# Nanobody design review: a YbjN domain-containing protein

Target, a YbjN domain-containing protein from Pasteurellaceae: MSSSYEEVFDEFTDRQLVSILEEADYENVRIVKRGLIAFTRDGMNYLISNGYDDGSIEIFMAFSDIDISFKEMNEWNCEKRFVTVYKNDDGKVCLKMSLESGMTEAYLLKSINRFITVQKIFSLSRLGGLASLLKMFK

Starting nanobody (both chains numbered sequentially, without an antibody scheme): EVQLVESGGGLVQPGRSLTLSCAASGFDFSLSIMGWYRQAPGKQRELVAAIFDDVIVYADSVKGRFTISRDNAKNSIYLQMNSLRPEDTALYYCAALDLSNDRRYWGQGTQVTVSS

Computed backbone of the complex, before any changes:
């Protein structure tokens, strides 16, 4: 365990975030632009927004082909912890998790894993749940 | 230590029923896809049924005859096999995929033989 793994940071630099993700074996880690880091896991694309103003972190991803009503999104948001579903300006269904500043590297990694786990559960709960279950389990 | 322990296999006549059980321990059962696979002699292992929450899938060959169910309180899954046919003869495996870490687990299998 590195000496910084348990240290509390009020903020991370973009390069710190890249290093943390690469050391945790996430794939295709890159700075897209200042304050925006991309990575992949299991063929899915994720983004981290690095909040320079307040040290906050947001994790998010967008689906290309999920059909879900606003009523269903509202039901998810009322029932599920940690991760919010919404439609962006392009009409894409997105998941987002926001983290307040003042965290350890370990907490950040735990939170990223939580986001990915909840995304998998979201995928199973949709119209494509049978296909998602077969893809994951087979 | 992860364990998946199947039970309930046996020799039965065609048209009869059997219930398989699988008791799980050592991993996050509630965050796992659970299921049954089977393998007949000389054939590849094939998915029979899988379950996560209320999402269930069956192989076409068993739809309408087999029912998978899940009890999170007992960390167990079941396979109710009705209207059994000789072609259902196989070694049946309990299987798990833990969504929190993507680890897969397999049981040792329980033999089901359908013969007159």
């Amino acid at each position: 365990m590195s000496s910084s793994y348990e240290e509390v940071f009020d903020e991370f630099t973009d390069r710190q975030l890249v290093s943390i993700l690469e050391e945790a074996d996430y794939e295709n880690v890159r700075i897209v632009k200042r304050g925006l880091i991309a990575f992949t896991r299991d063929g899915m694309n994720y983004l981290i927004s690095n909040g320079y103003d307040d040290g906050s972190i947001e994790i998010f991803m967008a689906f290309s082909d999920i059909d879900i009503s606003f009523k269903e999104m509202n039901e998810w948001n009322c029932e599920k912890r940690f991760v919010t579903v919404y439609k962006n300006d392009d009409g894409k269904v997105c998941l987002k998790m926001s983290l307040e500043s003042g965290m350890t590297e370990a907490y950040l990694l735990k939170s990223i894993n939580r986001f990915i786990t909840v995304q998998k559960i979201f995928s199973l709960s949709r119209l494509g749940g049978l296909a998602s279950l077969l893809k994951m389990f087979k | 230590e992860v364990q998946l322990v199947e039970s309930g296999g046996g020799l039965v006549q065609p048209g009869r029923s059997l219930t398989l059980s699988c008791a799980a321990s050592g991993f996050d059962f509630s965050l796992s896809i659970m299921g049954w696979y089977r393998q007949a002699p000389g054939k590849q292992r094939e998915l029979v049924a899988a379950i996560f929450d209320d999402v269930i899938v069956y192989a076409d060959s068993v739809k309408g005859r087999f029912t998978i169910s899940r009890d999170n309180a007992k960390n167990s899954i079941y396979l109710q096999m009705n209207s059994l046919r000789p072609e259902d003869t196989a070694l049946y495996y309990c299987a798990a995929l833990d969504l929190s870490n993507d680890r897969r687990y397999w049981g040792q299998g329980t033999q089901v033989t359908v013969s007159s």

All structures and binding effects described here were predicted by computation, and none was measured.

## 1. Binder positions 33 and 99

Changing isoleucine 33 to leucine in CDR1 and leucine 99 to valine in CDR3 gave a candidate that ranked far below the starting design. Ile33 had rested against target Leu133, Met136 and Phe137, while Leu99 had touched target Lys120 and made a backbone hydrogen bond to it. The candidate could not be placed reliably, and neither substitution could be blamed alone.

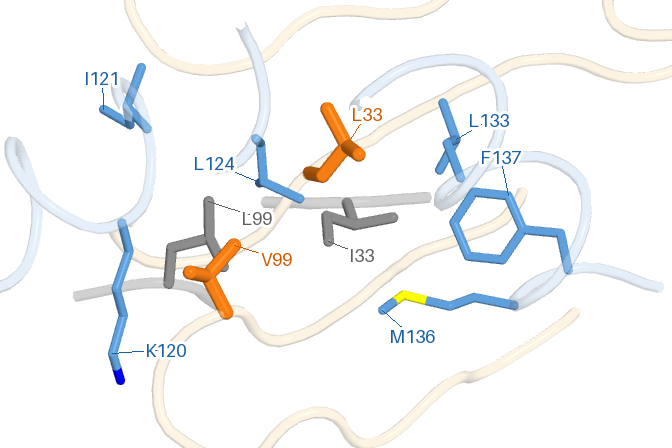
Isoleucine 33 to leucine and leucine 99 to valine, with old side chains gray, new ones orange and target residues, including Lys120 and Phe137, blue. Throughout, dashed lines are the polar contacts of just the one model drawn; the discussion ignores those that don't recur across predictions.

## 2. Binder positions 57 and 99

Valine 57 to alanine in CDR2, with leucine 99 to isoleucine, ranked level with the starting design, which was retained. Ala57 kept target Leu134 but lost Leu133. Ile99 still touched target Lys120 and added Met136, but lacked the backbone hydrogen bond. Gains and losses may have balanced.

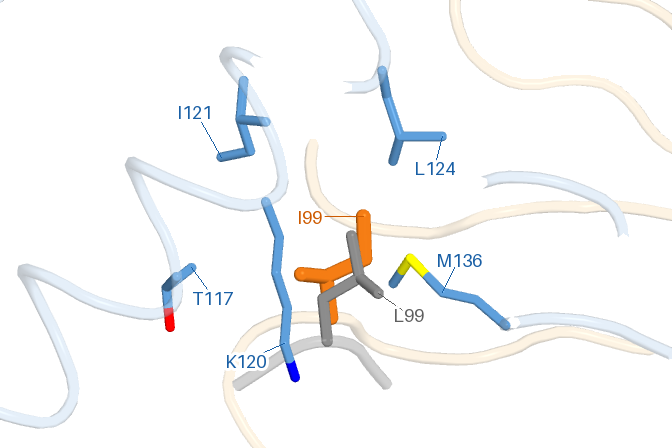
Leucine 99 to isoleucine, with target Lys120 and Met136.

## 3. Binder positions 50 and 51

A candidate carrying alanine 50 to valine and isoleucine 51 to leucine, both in CDR2, underperformed the starting design in silico. Ala50 had sat against target Leu133 and Phe137, whereas Ile51 had only grazed Leu133. No dependable binding geometry emerged to explain the decline.

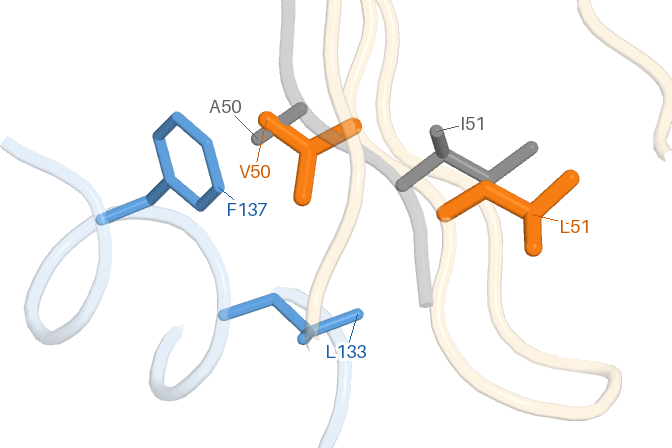
Alanine 50 to valine and isoleucine 51 to leucine, with target Leu133 and Phe137.

## 4. Binder position 104

In CDR3, arginine 104 to tryptophan ranked lower than the starting design. Arg104 had lain against target Phe137 and hydrogen-bonded to the backbone of Met136 and Phe137. The new placement was uncertain, but a rigid indole probably could not reproduce the bonds of arginine's flexible, donor-rich side chain.

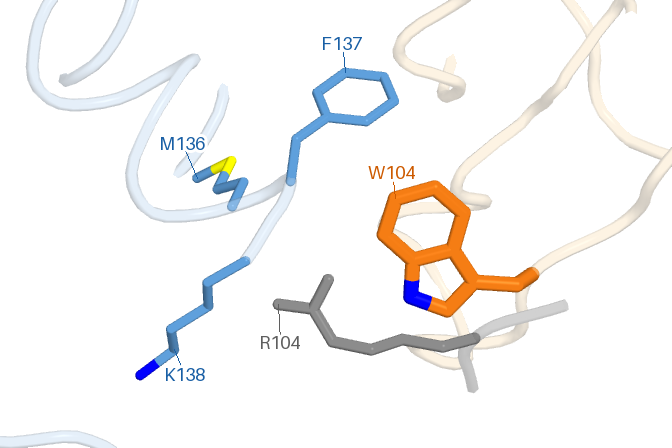
Arginine 104 to tryptophan, with target Met136, Phe137 and Lys138.

## 5. Binder position 52

Phenylalanine 52 to valine in CDR2 outperformed the starting design in silico and became the best design so far. Phe52 had contacted target Ile121 and Leu124, whereas Val52 met Leu130 as the nanobody shifted. Binder Ile33 left target Leu133, Met136 and Phe137 for Leu130, and binder Leu31 and Leu47 gained target Thr117 and Leu134, respectively. Removing the ring may have let the nanobody settle better against this largely hydrophobic surface.

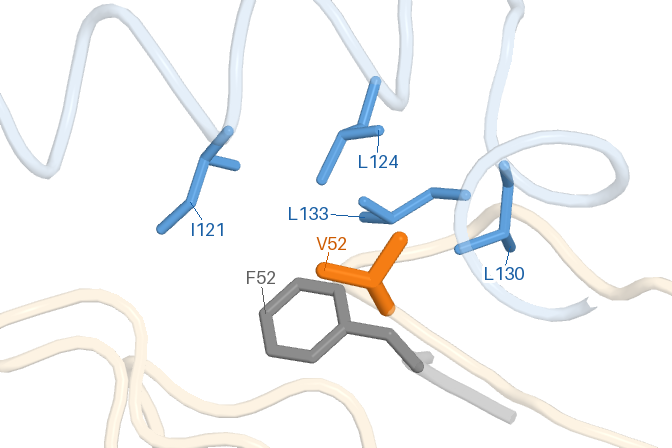
Phenylalanine 52 to valine, with target Ile121, Leu124 and Leu130.

## 6. Binder position 50

Alanine 50 to leucine ranked below the best design so far. Ala50 had touched target Leu134, while Leu50 reached Leu133 and Phe137. Binder Ile33 returned to its original partners, and both it and Val52 lost target Leu130. The added bulk apparently undid part of the previous rearrangement.

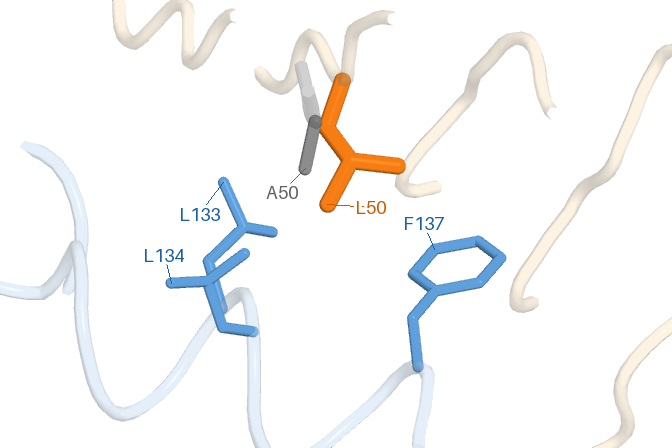
Alanine 50 to leucine, with target Leu133, Leu134 and Phe137.

## 7. Binder position 54

Changing aspartate 54 to threonine in CDR2 left the ranking essentially unchanged, and the substitution was not kept. Neither residue held a persistent target contact. A salt bridge appeared between binder Asp28 and target Arg114 without evident benefit.

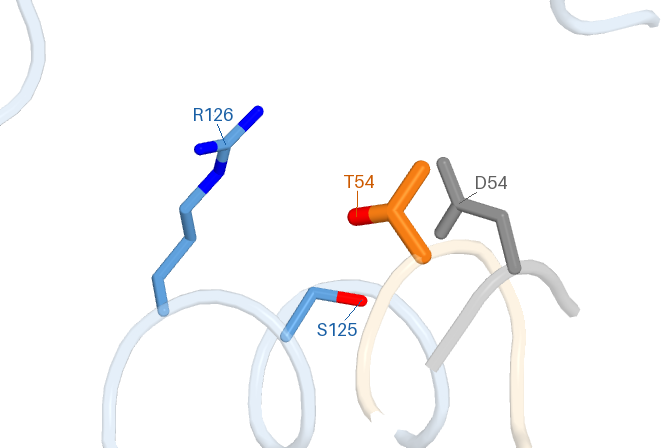
Aspartate 54 to threonine, with target Ser125 and Arg126.

## 8. Binder position 100

With serine 100 to proline in CDR3, the candidate fell far below the best design so far. Pro100 kept the backbone hydrogen bond to target Asn113, and both it and binder Leu99 gained target Thr117. However, target Lys120 lost its backbone hydrogen bond with Leu99 and its salt bridge with binder Asp102. Proline's constrained backbone may have distorted the loop that held this lysine.

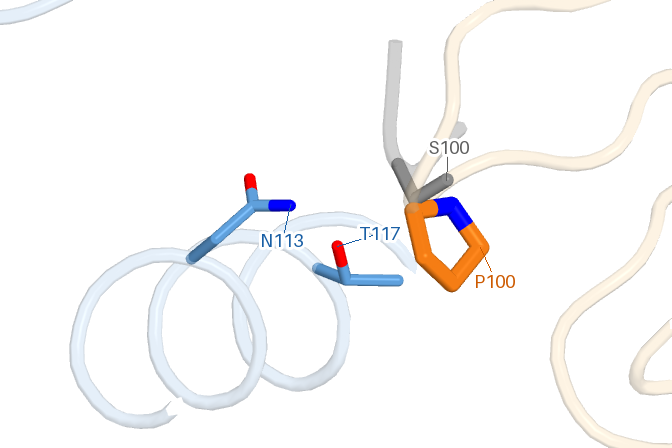
Serine 100 to proline, with target Asn113 and Thr117.

## 9. Binder position 99

Leucine 99 to threonine heavily underperformed the best design so far in silico. Besides its backbone bond to target Lys120, Leu99 had nestled against Ile121 and Leu124. The candidate yielded no trustworthy complex. Together with the valine and isoleucine candidates, this suggested a need for a hydrophobic side chain of about leucine's size.

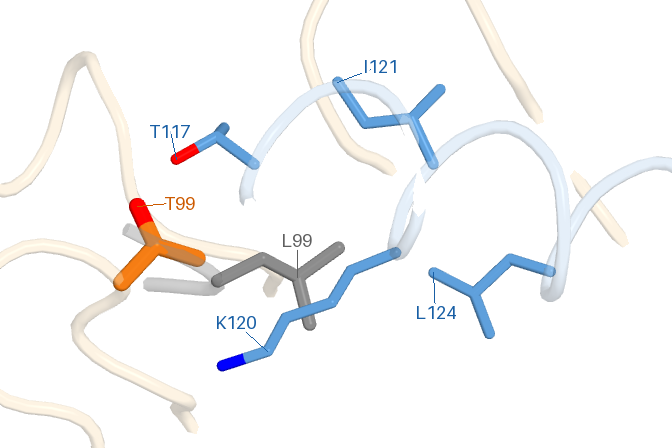
Leucine 99 to threonine, with target Lys120, Ile121 and Leu124.

## 10. Binder positions 30 and 53

Pairing serine 30 to aspartate in CDR1 with aspartate 53 to lysine in CDR2 lowered the ranking sharply. Ser30 had only brushed target Ile121, while Asp53 had leaned on it and formed a salt bridge with target Lys80. Repulsion between the two lysines was a plausible cause, although the new geometry was uncertain and the substitutions were not separated.

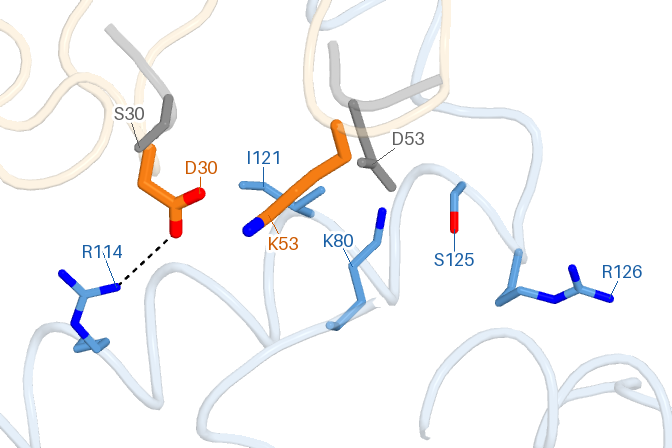
Serine 30 to aspartate and aspartate 53 to lysine, with target Lys80 and Ile121.

## 11. Binder positions 31 and 54

Leucine 31 to tyrosine in CDR1, together with aspartate 54 to lysine, ranked far higher and gave the new best design so far. Where Leu31 had touched target Thr117, the broad Tyr31 ring spread along the helix across Arg114, Thr117, Val118 and Ile121. Lys54 gave a previously unengaged position a salt bridge to target Glu79. Either substitution or both could have driven the gain. Binder Asp28 also paired with target Arg114, though that bridge had brought no clear gain in candidate 7.

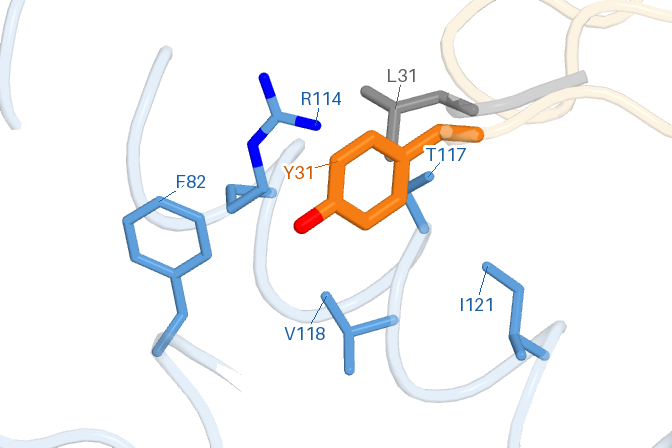
Leucine 31 to tyrosine, with target Arg114, Thr117, Val118 and Ile121.

## 12. Binder positions 31 and 53

Tyrosine 31 to asparagine plus aspartate 53 to glycine ranked far lower than the best design so far. The complex could not be modelled with confidence. Asparagine probably could not cover the helix as tyrosine had, and glycine had no side chain to replace Asp53's contacts with target Lys80 and Ile121. Any relief from removing an acid near target Glu79 was apparently outweighed.

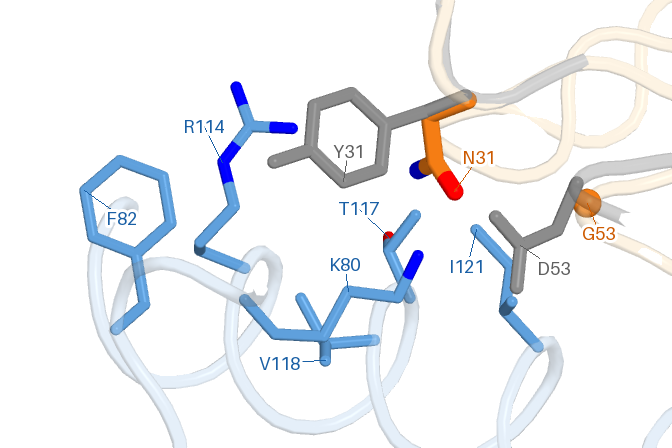
Tyrosine 31 to asparagine and aspartate 53 to glycine, overlaid on the earlier design's pose, with target Lys80, Thr117 and Ile121.

## 13. Binder position 28

In CDR1, aspartate 28 to glutamate outperformed the best design so far in silico and was carried forward. Both acids formed a salt bridge with target Arg114, so the contacts alone did not explain the gain. Glutamate's extra methylene may have allowed a less strained approach.

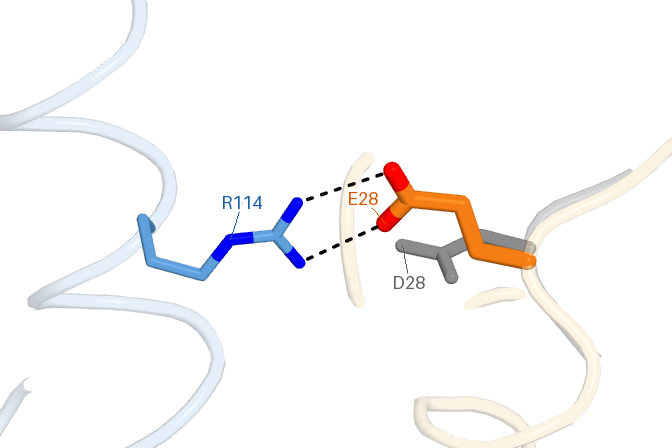
Aspartate 28 to glutamate, with target Arg114.

## 14. Binder position 52

The candidate with valine 52 to alanine ranked lower than the best design so far. Val52 had pressed against target Leu124 and Leu130, but Ala52 only skimmed Leu124 and Leu133, and the nanobody moved. Binder Ile33 exchanged target Leu130 and Leu134 for Leu133 and Met136, while target Phe137 gained binder Tyr37 and lost binder Asp102. Alanine seemed too small for a site where phenylalanine had seemed too large.

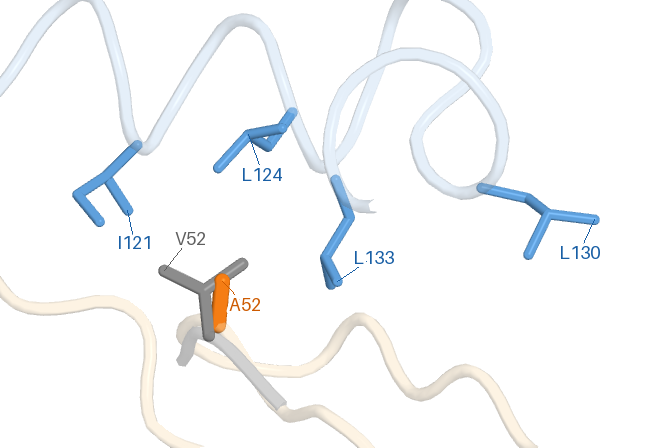
Valine 52 to alanine, with target Leu124, Leu130 and Leu133.

## 15. Binder position 57

Valine 57 to leucine roughly tied with the best design so far and was not adopted. Leu57 kept target Leu130 and added Ala131. Binder Ile33 gained target Leu133, while binder Trp106 lost target Lys138. As in candidate 2, position 57 appeared tolerant of a change in size.

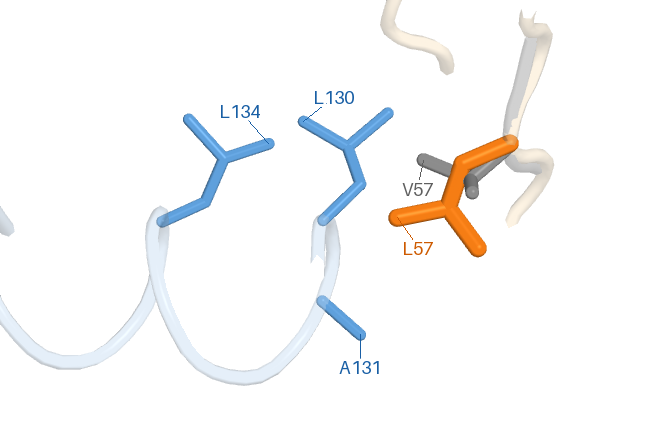
Valine 57 to leucine, with target Leu130, Ala131 and Leu134.

## The final design and what the predictions favored

Candidate 13 was the best overall, ranking far above the start with a confidently predicted interface. It carried aspartate 28 to glutamate, leucine 31 to tyrosine, phenylalanine 52 to valine and aspartate 54 to lysine.

Final sequence: EVQLVESGGGLVQPGRSLTLSCAASGFEFSYSIMGWYRQAPGKQRELVAAIVDKVIVYADSVKGRFTISRDNAKNSIYLQMNSLRPEDTALYYCAALDLSNDRRYWGQGTQVTVSS

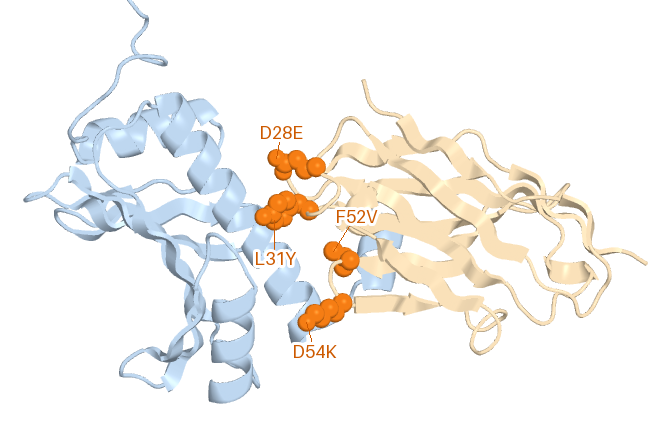
The whole final complex, with the target pale blue, the binder pale orange and side chains that differ from the start as orange spheres.

The predictions favored carefully sized nonpolar side chains against the target's helices. Valine at binder position 52 met target Leu124 and Leu130 and ranked above both phenylalanine and alanine. Binder Ile33, Leu47 and Val57 together covered target Leu130 and Leu134, and binder Leu97 met target Phe137. Position 50 fared best as alanine, whereas position 57 appeared to accept small or large aliphatic residues.

They also favored complementary charges: binder Glu28 with target Arg114, binder Asp53 with target Lys80, and binder Lys54 with target Glu79. Lys54 was best kept together with the aromatic Tyr31, since their benefit was seen only jointly. In CDR3, the preferred arrangement held target Lys120 through binder Leu99 and Asp102, despite that acid's proximity to target Asp42, and held target Asn113 through a backbone hydrogen bond with binder Ser100.

The predictions argued against bulk at binder position 50, a shorter or polar side chain at 99, proline at 100 and, in the starting design, tryptophan at 104. On the weaker evidence of paired substitutions, they also disfavored giving up the ring at 31 or the negative charge at 53.